Biochemist: The target is tRNA-specific adenosine deaminase: MSIQQSNSDQKNIDSFYMLRCLELAQKAFQQQEVPVGAIVVDHSNNSIIAEAYNLRETHNNATAHAELIAISNACQNLARWRLTGCTLYVTLEPCFMCAGAIILARLPRVVFATFDPKAGAVGSLTNLLSDSRLNHTCEVTTGIFAEESSLLLKSFFKLRRNK

The starting nanobody, numbered sequentially like the target, is: QVQLVESGGGLVQAGGSLRLSCAASGFTISNSNMYWYRQAPGKEREWVAAIFWIIGLIRYADSVKGRFTISRDNAKNTVYLQMNSLKPEDTAVYYCNVSDFASPDYIPHYWGQGTQVTVSA

Structural biologist: All the structures and outcomes here are computed predictions, with no experimental confirmation.

Biochemist: Is p.Ser103Asn predicted to bind better, worse or the same as the starting design?

Structural biologist: Better, so it becomes the template. Both serine and asparagine at this CDR3 position make a backbone hydrogen bond to the target's Lys27. Elsewhere the binder loses some contacts, including Glu46's hydrogen bond to the target's Asn12 and Asp62's salt bridge to its Lys11. The contacts don't explain the gain.

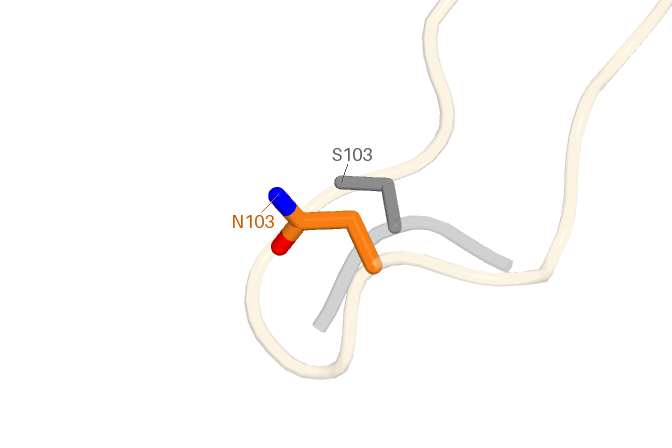
Close-up of p.Ser103Asn, with the old side chain gray and the new one orange; target residues, blue in these views, are too distant to appear here. Throughout, dashed lines are the polar contacts of just the one model drawn; some don't hold up in repeat predictions, and the text doesn't count them.

Biochemist: Tell me what p.Phe101Ser + p.Pro104Thr + p.Tyr106Phe does to predicted affinity.

Structural biologist: It lowers it, and the template stays. In CDR3, Phe101 lies against the target's Glu23, Gln26 and Gln30, whereas serine only grazes Gln30. Thr104 gains a backbone hydrogen bond to the target's Lys27, and position 106 remains at the fringe. Losing the broad aromatic surface is a plausible cause, but the mutations aren't tested separately.

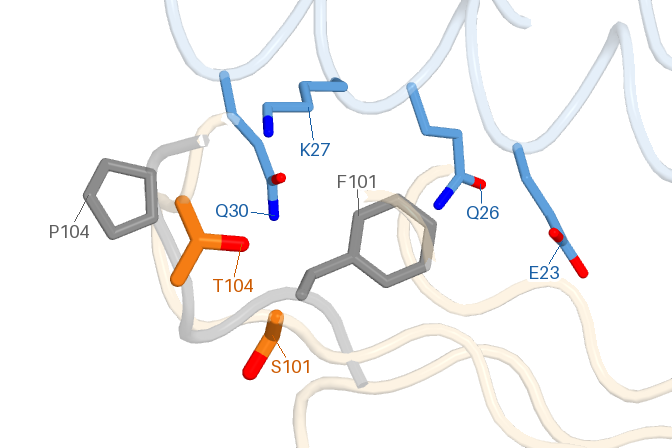
Close-up of p.Phe101Ser + p.Pro104Thr with the target's Glu23, Gln26, Lys27 and Gln30.

Biochemist: What does p.Pro104Arg do to the binder's modelled affinity?

Structural biologist: It raises it, and the mutation is kept. Proline only brushes the target's Lys27 and Gln31, while arginine forms backbone hydrogen bonds to both. Proline restricts the chain and lacks an amide hydrogen, so replacing it may let CDR3 settle against this helix. No salt bridge appears to suggest a role for the charge.

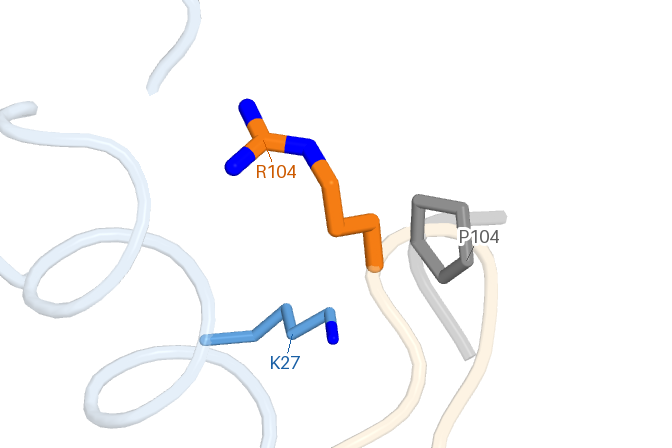
Close-up of p.Pro104Arg with the target's Lys27.

Biochemist: Say whether p.Asp105Trp raises predicted binding.

Structural biologist: It doesn't; binding is about flat, and the template keeps Asp105. Aspartate skims the target's Lys27, and tryptophan skims Gln31 instead. Although the binder's Phe101 and Trp111 gain contact with the target's Gln30 and Phe16, respectively, the new ring itself seems to find little to bury against at this edge of CDR3.

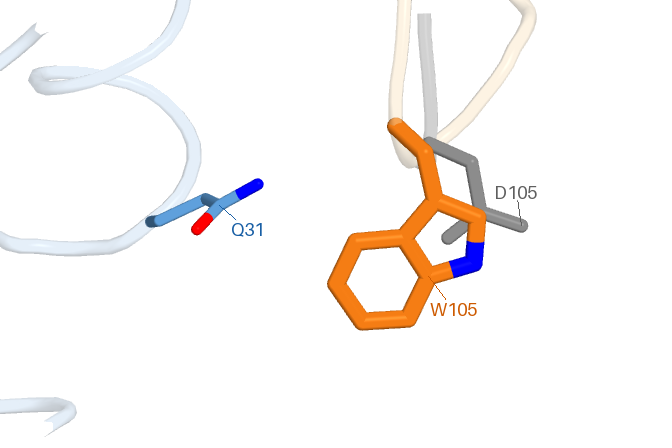
Close-up of p.Asp105Trp with the target's Gln31.

Biochemist: After p.Asn33Phe, does predicted binding go down?

Structural biologist: Yes, sharply, so Asn33 stays. This CDR1 asparagine hydrogen-bonds to the target's Gln26. With phenylalanine, the complex can't be modelled reliably, so there are no new contacts to read. I infer that a bulky ring, unable to make that bond, fits poorly so close to the helix.

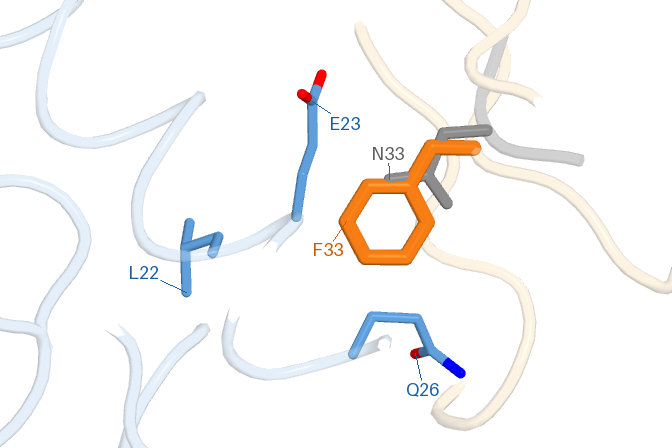
Close-up of p.Asn33Phe with the target's Leu22, Glu23 and Gln26.

Biochemist: With p.Ile54Met + p.Ile55Tyr, would the binder be expected to hold on more firmly?

Structural biologist: No, far less firmly, and both isoleucines stay. In CDR2, Ile54 rests on the target's Gln26 and Phe29, and Ile55 on its Glu148, Leu151 and Leu152. Met54 keeps Phe29 and reaches Leu152 but leaves Gln26. Tyr55 trades its packing for a hydrogen bond to the target's Ser155. Compact, branched side chains probably suit this largely hydrophobic patch, though neither mutation can be blamed individually.

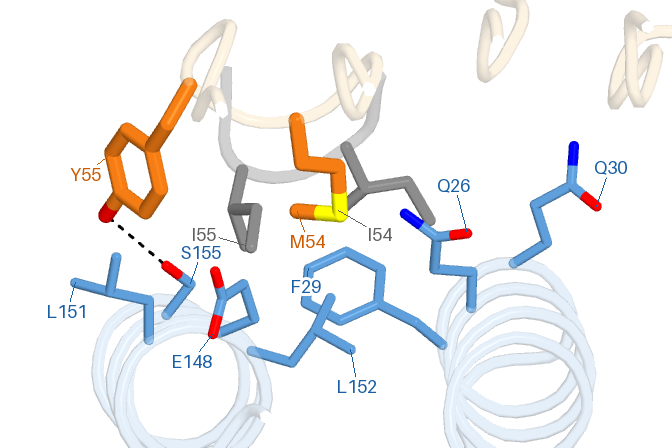
Close-up of p.Ile54Met + p.Ile55Tyr with target residues including Gln26, Phe29, Leu151, Leu152 and Ser155.

Biochemist: Does p.Ser99Gly come out better, worse or the same as the template?

Structural biologist: Worse in the prediction, so it is dropped. Ser99 in CDR3 hydrogen-bonds to the target's Glu23, which glycine hardly reaches. The binder's Asn33 picks up a bond to Glu23, but its Phe101 slips off both Glu23 and Gln26. Removing the side chain may leave a gap or loosen the loop.

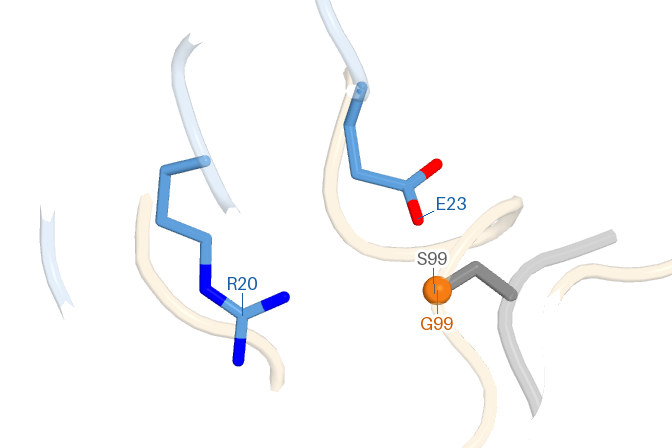
Close-up of p.Ser99Gly with the target's Arg20 and Glu23.

Biochemist: Tell me how p.Phe52Ser affects computed affinity.

Structural biologist: It lowers it greatly, and the template is unchanged. Phe52 in CDR2 spans the target's Leu19, Leu22 and Glu148, bridging two helices. The serine mutant yields no trustworthy binding arrangement. A small polar group presumably can't replace the ring's cover over those leucines.

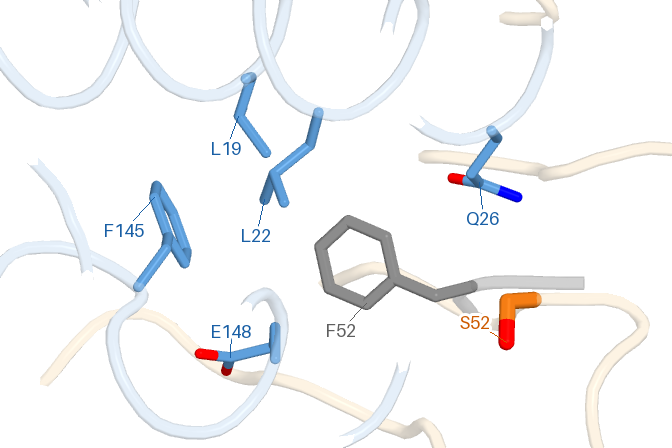
Close-up of p.Phe52Ser, laid onto the template's pose, with the target's Leu19, Leu22, Gln26, Phe145 and Glu148.

Biochemist: What does p.Tyr106His do to predicted affinity?

Structural biologist: It lowers it, so Tyr106 remains. Either ring makes only glancing contact with the target's Lys27, but the mutant loses the hydrogen bond between the binder's Asn33 and the target's Gln26. The effect may be indirect, through the shape of CDR3; the local contacts don't account for it.

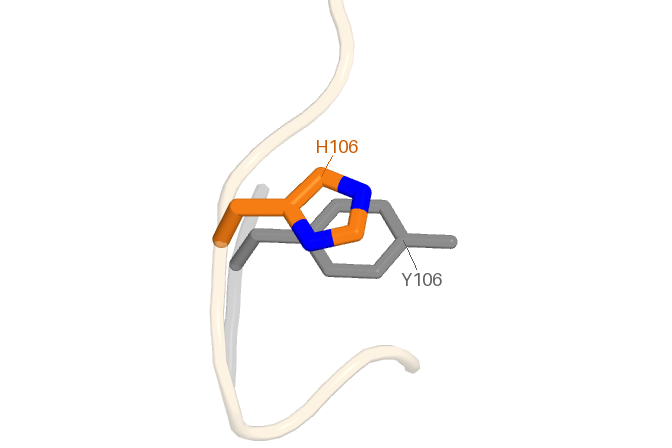
Close-up of p.Tyr106His, with no target residue near enough to be drawn.

Biochemist: Say whether p.Ala102Ser + p.Pro108Ser strengthens modelled binding.

Structural biologist: It does, and both serines enter the template. Neither CDR3 position has a steady contact with the target before or after, but the binder's Phe101 now also leans on the target's Lys27. The pair may help the loop present its contacting residues, though I can't say which serine matters.

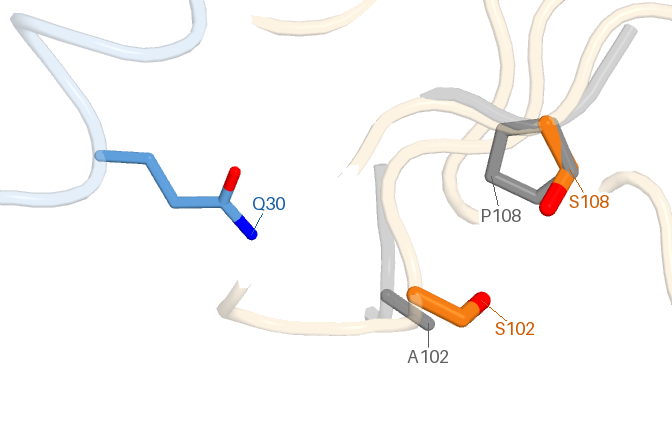
Close-up of p.Ala102Ser + p.Pro108Ser with the target's Gln30.

Biochemist: Does predicted binding fall after p.Leu57Trp?

Structural biologist: No, it stays about level, and leucine is retained. Both side chains at this CDR2 position lie against the target's Glu148 and Leu151. The larger ring recruits no new partner, and the binder's Phe52 loses its contact with the target's Leu22. Extra bulk seems tolerated here without being useful.

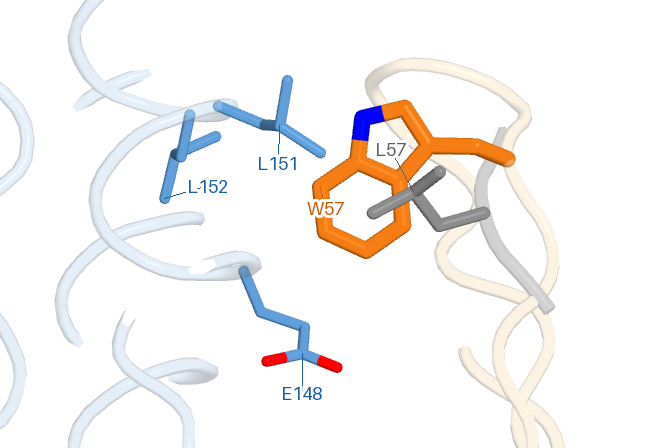
Close-up of p.Leu57Trp with the target's Glu148, Leu151 and Leu152.

Biochemist: Would p.Asn33Pro + p.Phe101Tyr give a firmer predicted hold?

Structural biologist: No, a much weaker one, and the pair is discarded. In the template, Asn33 bonds to the target's Gln26, while Phe101 covers its Glu23, Gln26 and Lys27 and makes a backbone hydrogen bond to Gln30. The mutant has no dependable pose. Proline removes the side-chain amide and could distort CDR1, but tyrosine's added hydroxyl might also contribute.

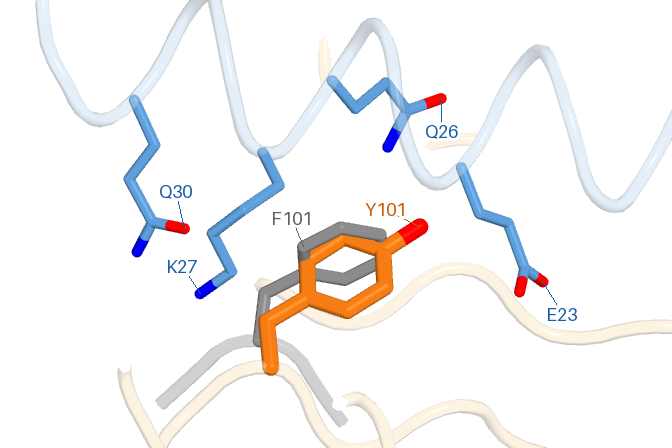
Close-up of p.Phe101Tyr, laid onto the template's pose, with the target's Glu23, Gln26, Lys27 and Gln30.

Biochemist: Is p.Asn33Arg expected to bind better, worse or the same?

Structural biologist: Far worse, so Asn33 stays again. The bond to the target's Gln26 gives way to a complex too uncertain to interpret. Arginine can donate hydrogen bonds, and the target's acidic Glu23 is nearby, yet that apparently isn't enough. Taken with phenylalanine and proline, this suggests the site needs both small size and polarity.

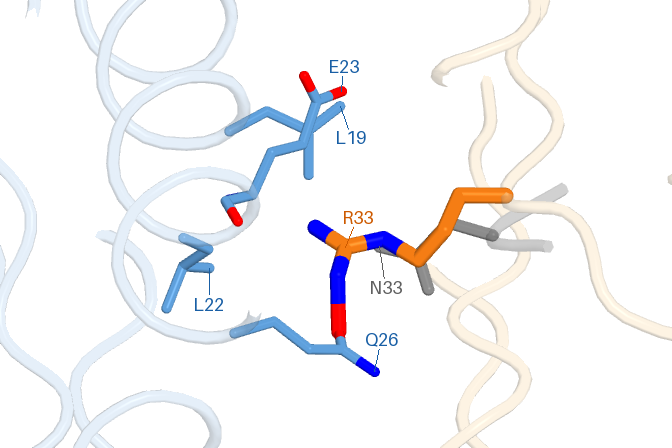
Close-up of p.Asn33Arg with the target's Leu19, Leu22, Glu23 and Gln26.

Biochemist: Tell me what p.Leu57Thr + p.Ile58Thr + p.Ser99Ala does to modelled affinity.

Structural biologist: It raises it, and all three are carried forward. Thr57 has only a light touch on the target's Glu148 and Leu151, where leucine sat snugly, and Thr58 newly grazes Glu148. Ala99 replaces serine's hydrogen bond to the target's Glu23 with packing. Meanwhile the binder's Phe52, Ile54 and Ile55 gain contact with the target's Phe145, Leu152 and Glu148, respectively.

CDR2 may be seating more closely, though no single mutation can take the credit. The Ser99 hydroxyl is dispensable in this setting, so glycine's problem may have been flexibility or lost volume.

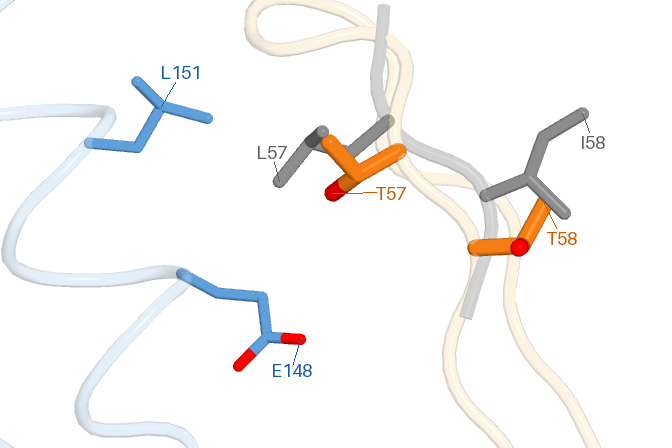
Close-up of p.Leu57Thr + p.Ile58Thr with the target's Glu148 and Leu151.

Biochemist: What does p.Tyr35Leu + p.Ile107His do to the computed affinity?

Structural biologist: It lowers it steeply, and the template stands. Tyr35 in CDR1 rests on the target's Leu19 and Glu23 and hydrogen-bonds to Glu23. Ile107 in CDR3 nestles against the target's Glu23, Leu24 and Lys27. No credible pose emerges for the mutant. Leucine can't supply tyrosine's bond, and histidine is flatter and more polar than isoleucine, so either or both could be responsible.

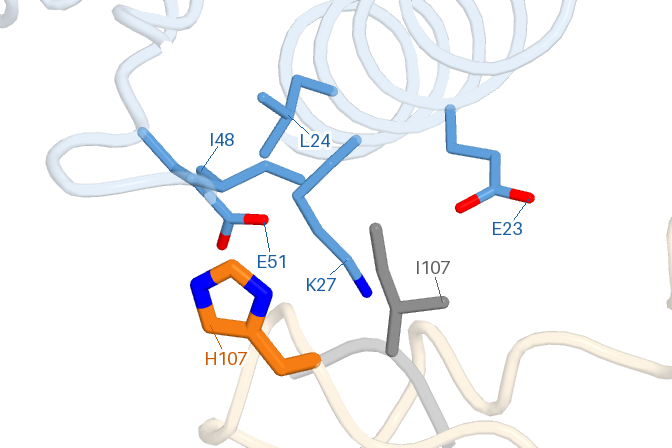
Close-up of p.Ile107His, laid onto the template's pose, with target residues including Glu23, Leu24 and Lys27.

Biochemist: Say whether p.Ala50Val + p.Phe101Leu improves predicted binding.

Structural biologist: It doesn't; binding is about the same, and neither is adopted. Val50 in CDR2 reaches the target's Leu19, where alanine has no steady contact. Leu101 keeps the packing against the target's Gln26 and the backbone bond to Gln30, and adds one to Lys27, but gives up phenylalanine's wider coverage of Glu23, Lys27 and Gln30. Gains and losses may cancel.

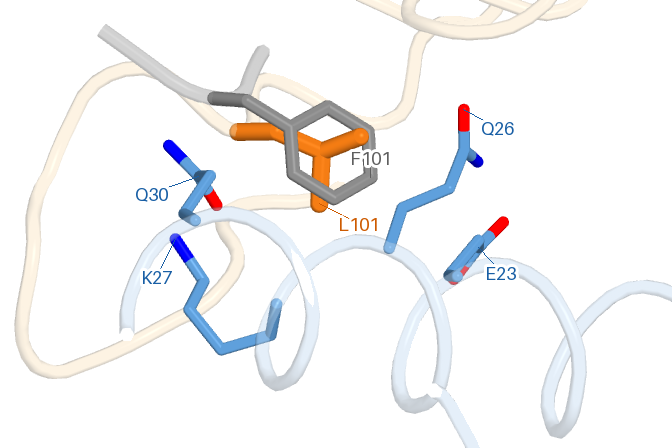
Close-up of p.Phe101Leu with the target's Glu23, Gln26, Lys27 and Gln30.

Biochemist: Which design is best overall?

Structural biologist: The template carrying p.Leu57Thr + p.Ile58Thr + p.Ser99Ala + p.Ala102Ser + p.Ser103Asn + p.Pro104Arg + p.Pro108Ser. It has a confidently modelled interface and is predicted to bind far better than the starting design.

Its sequence is: QVQLVESGGGLVQAGGSLRLSCAASGFTISNSNMYWYRQAPGKEREWVAAIFWIIGTTRYADSVKGRFTISRDNAKNTVYLQMNSLKPEDTAVYYCNVADFSNRDYISHYWGQGTQVTVSA

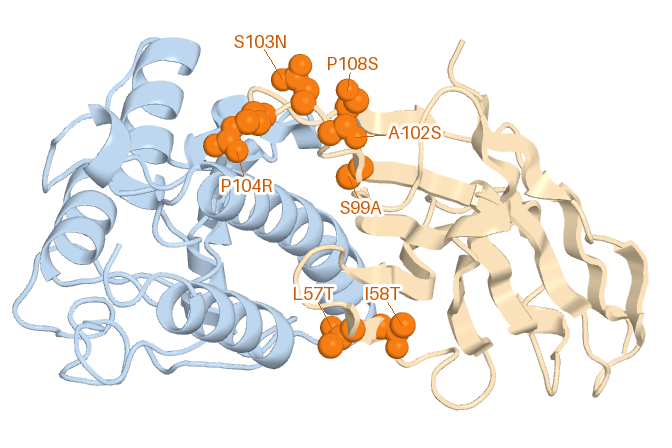
The whole final complex, with the target pale blue, the binder pale orange and side chains that differ from the start as orange spheres.

Biochemist: So what does this target want from a binder?

Structural biologist: The predictions favor hydrophobic cover across the target's Leu19, Leu22, Phe29, Phe145, Leu151 and Leu152. The binder supplies it with a large aromatic at 52 and branched aliphatics at 54 and 55. Its Tyr37 and Trp47 extend that cover, and Arg59 and Asp62 pair with the target's Glu148 and Lys11, though these four positions go untested.

Along the target's stretch from Glu23 to Gln31, the predictions favor the binder's small polar Asn33, hydrogen-bonding Tyr35, and hydrophobic side chains at 101 and 107, with the evidence for 35, 101 and 107 coming from combined mutations. They also favor a small residue other than glycine at 99, tyrosine over histidine at 106, and a CDR3 with Asn103 and Arg104 that makes backbone bonds to the target's Lys27 and Gln31.

They argue against putting bulky residues at 33, shrinking 52 to a small polar residue, or replacing the paired CDR2 isoleucines with longer side chains. Tryptophan at 57 or 105 brings no predicted benefit, and the modelled gains come instead from changes around the main contact residues.